Designing a nanobody against a FeoA-like protein

The target is a ferrous iron transporter FeoA-like domain-containing protein from unclassified Lachnospiraceae, possibly just one domain of it.

Target sequence: MEEMGKKTVSLDRLKPGEKGWIKELLLEERTGRKLEDMGFQRGRPVECAYQSPWGDPAAYYVMGALVAIRRGEAGRIQVEIESGMENGVK

Starting nanobody, numbered sequentially along the chain: QVQLQESGGGLVQAGGSLRLSCAASGSSISDYLVGWYRQAPGKQRELVAVIGGGGANYADSVKGRFTISRDNAKNTVYLQMDSLRPEDTAVYYCNALHIYITGLGYWGQGTQVTVSS

Predicted starting complex, target first:
């Protein structure tokens, strides 16, 4: 198998039920600190729990609670997901 | 600002059913994503079910046994719990998260569910 490991996607690309690990917040400092205080810290697991019908906003399960995030902010949060065999060989 | 009050908890035998209610005041629940959480003694709080305009999602441990629903006219969210097991024993909390505001939600005070074997 040629690809094994992880890939990075923005948080807004997770669909309900999909999981990943917070890698980096590419947000201005004040907004980044706010999200870090809600649990969005490097290495933490995150799961998309709900997506509005239009994809904005969505809610993510992190540190024991749901946090609502607008797509613009979620699009600037990088998460690692496991690529699995399907991503590497396809 | 929304305020939440849970009710419907109690003592029930394994295999039984309970219906929890999360009654909201101060704002219409229709603008919120509402979740039921539970916390057993010595364990971390966990999400059980969530409902919003886009539908409902459930934790794997309760799929097929629990049903979340919303009645906007009564401004209330319900958790129907069937086929209860001793491991479902916990304090159940509801949480209302405003859909269009980045942030955390508002918590109720909780209602105890105890399932005896």
């Amino acid at each position: 198998m040629e690809e094994m490991g992880k890939k990075t996607v923005s948080l807004d690309r997770l669909k309900p039920g999909e999981k990943g690990w917070i890698k980096e917040l590419l947000l201005e400092e004040r907004t980044g600190r706010k999200l870090e205080d809600m649990g969005f810290q490097r290495g933490r697991p995150v799961e998309c729990a709900y997506q509005s019908p239009w994809g904005d906003p969505a809610a993510y399960y992190v540190m024991g609670a749901l946090v609502a995030i607008r797509r613009g902010e979620a699009g600037r949060i990088q998460v690692e997901i496991e690529s699995g065999m399907e991503n590497g060989v396809k | 600002q929304v305020q939440l009050q849970e009710s419907g908890g109690g003592l029930v035998q394994a295999g039984g059913s309970l219906r929890l209610s999360c009654a909201a005041s101060g704002s219409s629940i229709s603008d919120y994503l509402v979740g039921w959480y539970r916390q057993a003694p010595g364990k971390q709080r966990e999400l059980v079910a969530v409902i919003g305009g886009g539908g409902a999602n459930y934790a794997d441990s309760v799929k097929g046994r629990f049903t979340i629903s919303r009645d906007n006219a009564k401004n209330t969210v319900y958790l129907q719990m069937d086929s209860l097991r001793p491991e479902d024993t916990a304090v159940y909390y509801c949480n209302a998260l405003h859909i269009y505001i980045t942030g955390l939600g508002y918590w109720g005070q909780g209602t105890q569910v105890t399932v005896s074997s």

All structures and binding outcomes here are computer predictions, not measurements.

What happens when the binder's CDR3 takes the mutation H98G? Predicted binding is reduced. H98 only grazes the target's A68, yet with glycine there the model cannot place the binder reliably. So faint a contact does not explain the loss; the histidine may help hold the loop in shape. The starting design stays.

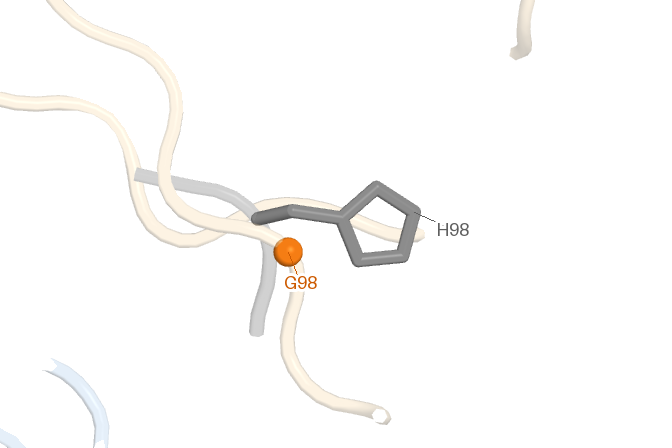
H98G, with no target residue near enough to draw; in the close-ups, old side chains are gray, new ones orange and target residues blue. Only one of the repeated predictions is pictured each time, with dashes for its possible hydrogen bonds; the text counts only contacts that most of the models share.

How does the binder fare with G55N in CDR2 and T102L in CDR3? This design scores above the start in predicted binding. G55 hardly reaches the target's Y50, whereas N55 hydrogen-bonds to Y50 and the backbone of Q51, and rests against Y50 and P53. T102 had a hydrogen bond to the target's E73. L102 instead makes a backbone hydrogen bond to K34 and lies against K34, L35 and M38, a helix surface whose greasy side chains plausibly suit leucine.

The binder's G54 and N57 lose hydrogen bonds to the target's Y50 and A49, respectively. This comparison cannot divide the credit between the mutations, and both are carried forward.

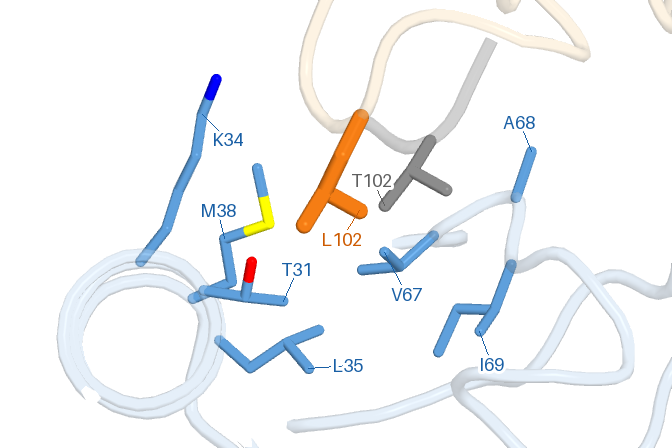
T102L beside target residues K34, L35 and M38.

What about G52W with G54A, both in CDR2? The pair is expected to reduce affinity sharply. Both glycines lie at the edge of the target's Y50, with G54 also near P53, and the mutant has no dependable binding pose. Added bulk or lost backbone freedom could be responsible, at either position. Both glycines stay.

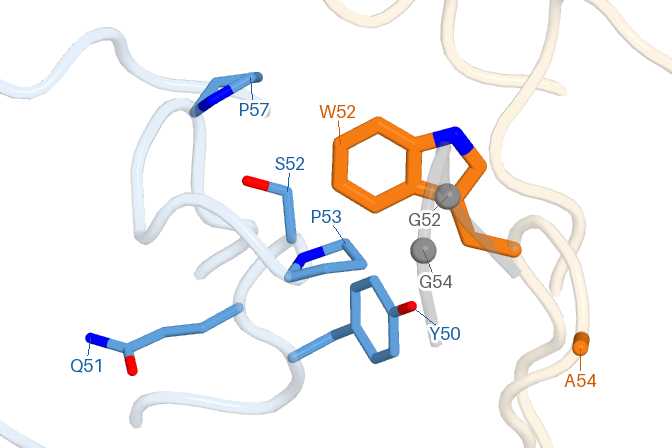
G52W and G54A with target residues Y50, S52, P53 and P57.

And G52E on its own? The model ranks it less likely to bind than the best design so far. The glutamate only skims the target's Y50, S52 and P57. Meanwhile the binder's N55 loses its hydrogen bonds to Y50 and Q51, and its framework residue L47 leaves the target's Y61. A side chain at 52 seems to disturb its neighbors, and the mutation is dropped.

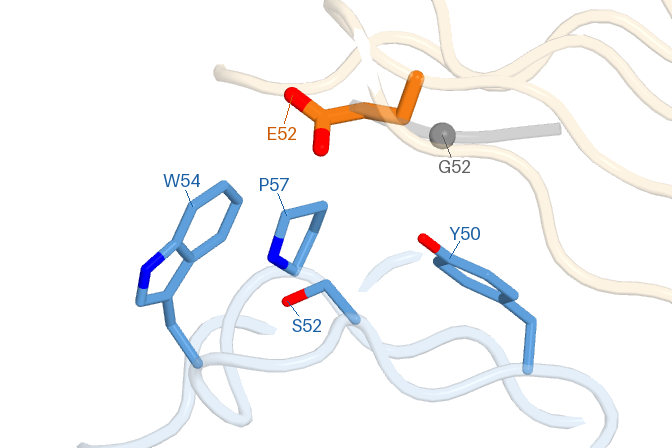
G52E with target residues Y50, S52, W54 and P57.

What does L97V do in CDR3? Predicted binding is improved. Valine meets the same hydrophobic strand residues as leucine, the target's L66 and A68, and the binder's framework R45 gains a backbone hydrogen bond to the target's Y61. Perhaps the shorter side chain lets the framework settle more snugly. V97 joins the best design so far.

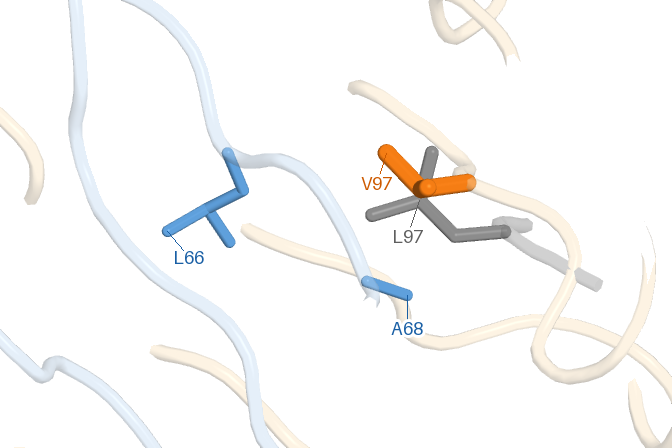
L97V next to target residues L66 and A68.

How do V34M in CDR1, N57Q in CDR2 and G105S in CDR3 work together? They are expected to enhance affinity. Binder positions 34 and 105 have no lasting contact with the target before or after. At 57, asparagine's hydrogen bond to the target's A49 backbone gives way to a longer glutamine lying across P16, A49 and Y50. The binder's V97 loses contact with the target's L66, as does L104 with M38. Glutamine's reach is an appealing explanation, but the other mutations could act indirectly. All three are kept.

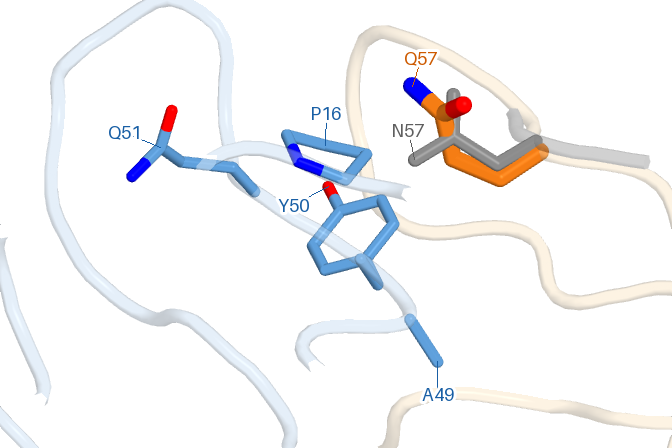
N57Q with target residues P16, A49, Y50 and Q51.

What if the binder carries G52I? Predicted binding is greatly reduced. Isoleucine presses against the target's Y50, which glycine only brushed. However, the binder's V50 loses its own contact with that ring, and N55 loses its hydrogen bonds to Y50 and Q51. The new contact appears to come at the expense of more useful ones, so G52 remains.

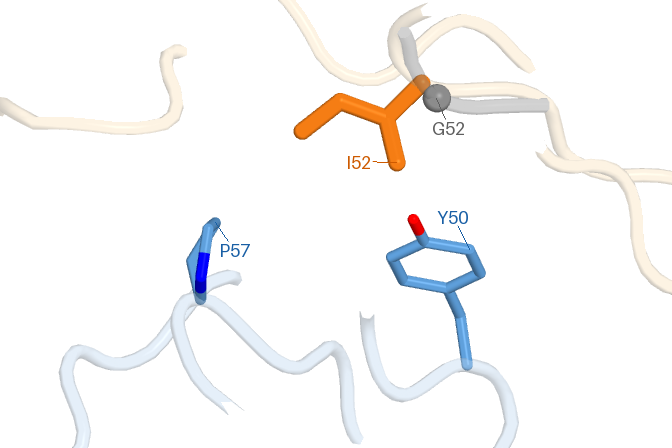
G52I with target residues Y50 and P57.

How does G52V compare? It scores far below the best design so far in predicted binding. Valine also sits against the target's Y50, and the binder's Y37 gains contact with the target's L66. But N55 loses its bond to the target's Q51 backbone, and Q57 comes away from A49. Even a modest side chain seems to upset CDR2, and this one is discarded.

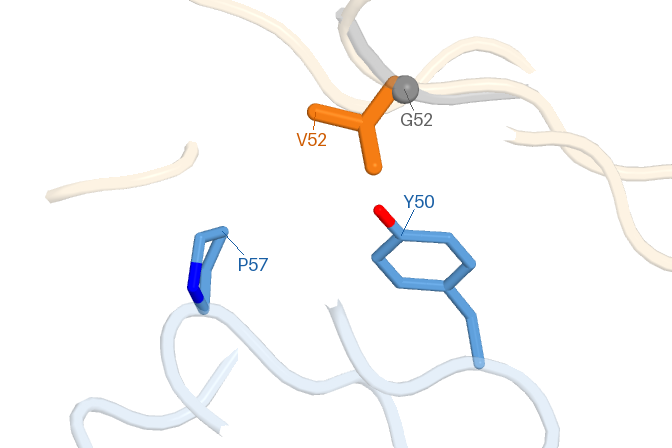
G52V with target residues Y50 and P57.

What follows from Q57N and L102T, which restore two starting residues? The design is less likely to bind, by the model. N57 only skirts the target's P16, A49 and Y50, where glutamine made firm contact. T102 still meets the target's K34 and M38, but lacks leucine's contact with L35 and the backbone bond to K34. The binder's L47 also leaves the target's Y61. Shorter side chains probably cover these surfaces less well, though their effects are not separated here. Q57 and L102 stay.

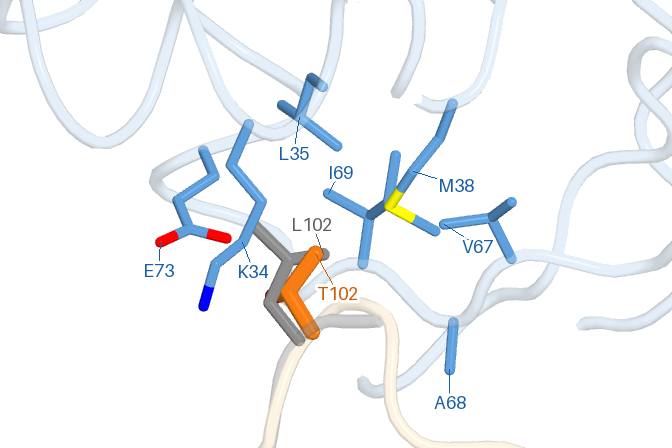
L102T with target residues including K34, L35, M38 and E73.

What comes of L33G in CDR1 together with G54N and N55L in CDR2? Predicted affinity falls steeply, and the model finds no convincing arrangement for the complex. The binder's L33 had leaned on the target's Y50, and glycine has no side chain to do so. Leucine at 55 cannot make asparagine's side-chain hydrogen bonds, while G54N crowds a spot near the target's P53, at least in principle. Any of these could matter, and none is kept.

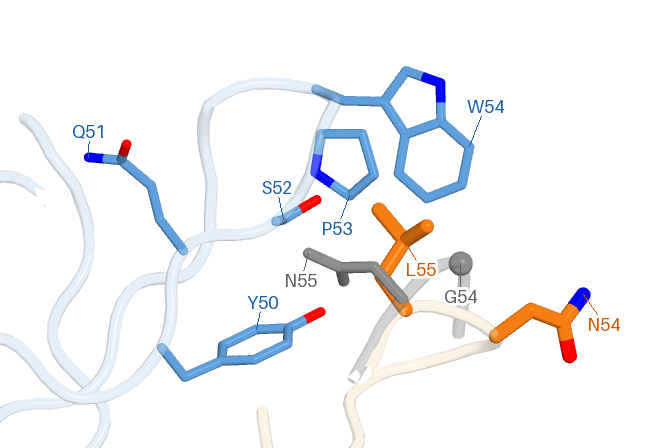
N55L and G54N, laid onto the earlier design's pose, with target residues Y50 through W54.

What is the effect of G52M with L102Y? The model makes this design much less likely to bind. M52 reaches the target's Y50 and P57 and forms a backbone hydrogen bond to Y50. Y102 trades the target's K34 and M38 for T31, I69 and E73, keeping L35 and hydrogen-bonding to E73. The binder's Y100 also gains a backbone bond to the target's R70.

Against these gains, N55 loses its bond to the target's Y50, and V97 leaves A68. More contacts need not mean better predicted binding. Since other changes at 52 also fare poorly, the tyrosine cannot be singled out. Both mutations are dropped.

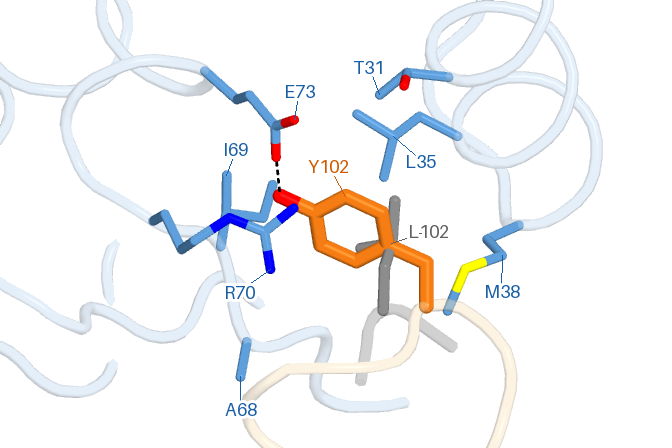
L102Y with target residues including T31, L35, I69 and E73.

What does G53M bring to CDR2? Predicted binding is essentially unchanged. Where glycine just brushed the target's Y50, methionine makes a backbone hydrogen bond to it and touches S52. This position apparently has room for a side chain, but the added contacts bring no clear benefit. The best design so far keeps G53.

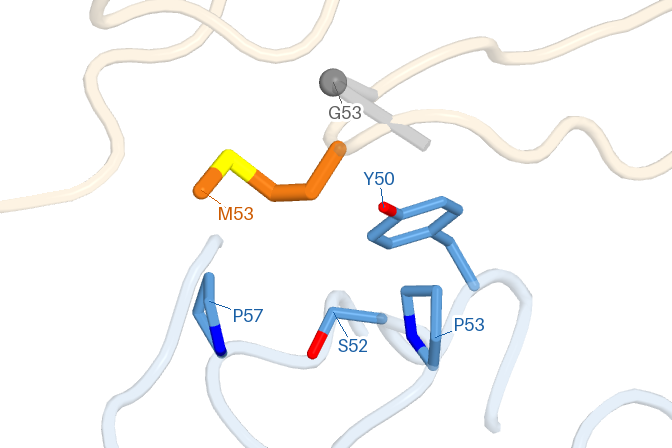
G53M with target residues Y50, S52, P53 and P57.

How about N55E in CDR2 with L102V and G103V in CDR3? Together they are expected to reduce affinity severely, and no trustworthy pose emerges. Glutamate lacks the side-chain hydrogen-bond donor that N55 offers near the target's Y50 and Q51. Valine at 102 has less reach toward the target's helix, and valine at 103 adds bulk where glycine lay close to M38. The cause cannot be pinned to one mutation, and all are set aside.

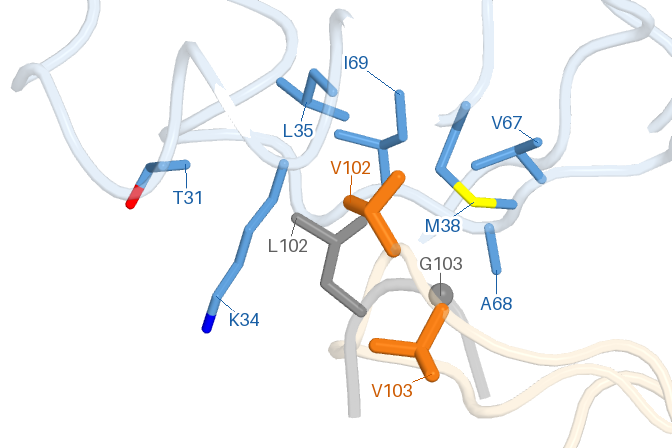
L102V and G103V with target residues including K34, L35, M38 and A68.

What does N55G do by itself? It scores below the best design so far in predicted binding. The hydrogen bonds to the target's Y50 and Q51 vanish along with the P53 contact, leaving only a faint touch on Y50. The binder's Q57 also loses the target's A49. This single change shows that the model values N55 in its own right, so it stays.

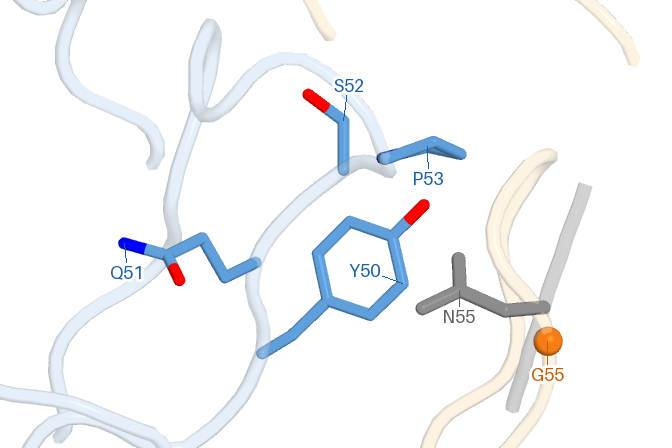
N55G with target residues Y50, Q51, S52 and P53.

Where do N55S and V97A lead? Predicted binding is reduced by a wide margin. Serine is polar, but it makes none of asparagine's hydrogen bonds and scarcely reaches the target's Y50 and P53. Alanine loses valine's contact with the target's A68 and only grazes L66. Both side chains may be too short, though their shares of the loss are unknown. Neither is adopted.

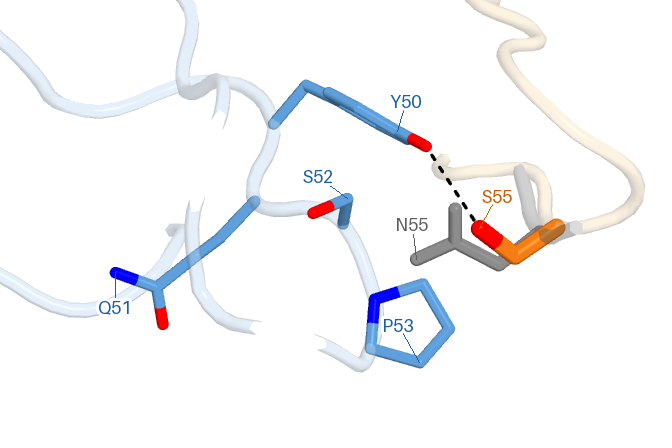
N55S with target residues Y50, Q51, S52 and P53.

What happens with I51W in CDR2? The mutation is expected to reduce affinity. Isoleucine has only a glancing contact with the target's Y50 and tryptophan has no steady one, while the binder's G53 gains a backbone bond to Y50. The contacts do not explain the result; the large ring may fit poorly within the nanobody itself. I51 is retained.

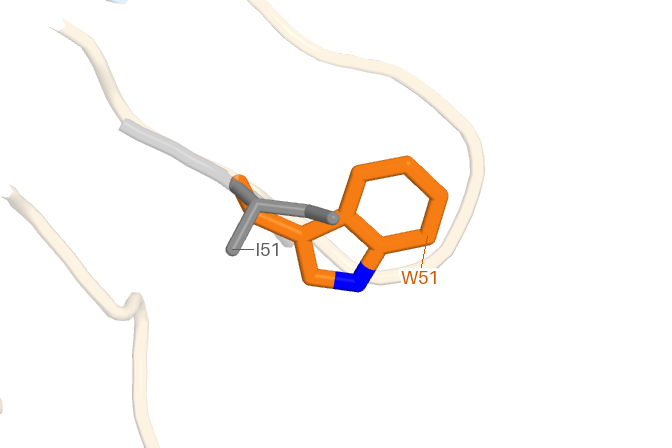
I51W, with no target residue near enough to draw.

The best design overall carries V34M, G55N, N57Q, L97V, T102L and G105S. Its predicted binding is far better than the start's, and its interface is modelled with confidence.

Final sequence: QVQLQESGGGLVQAGGSLRLSCAASGSSISDYLMGWYRQAPGKQRELVAVIGGGNAQYADSVKGRFTISRDNAKNTVYLQMDSLRPEDTAVYYCNAVHIYILGLSYWGQGTQVTVSS

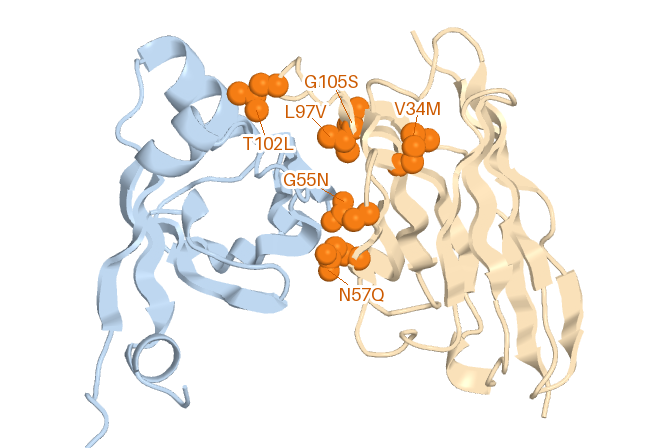
The final complex, with the target pale blue, the binder pale orange and side chains that differ from the start as orange spheres.

The predictions favor a binder that surrounds the target's Y50. Hydrophobic L33 and V50 on the binder lie against the ring, asparagine at 55 hydrogen-bonds to it and to the Q51 backbone, and glutamine at 57 extends to the target's P16 and A49. In CDR3, they favor compact, hydrophobic valine at 97 against the target's A68, with I99 on the target's P57 and leucine at 102 along K34, L35 and M38. The support for Q57 and L102 comes only from combined mutations. Framework residues Y37, R45 and L47, never varied here, cover the target's Y61 and G64 to L66 through hydrophobic contacts and hydrogen bonds.

The predictions disfavor every replacement tried for the binder's G52, as well as losing N55, glycine at 98 and tryptophan at 51. Above all, they suggest avoiding new contacts that come at the cost of N55's hydrogen bonds.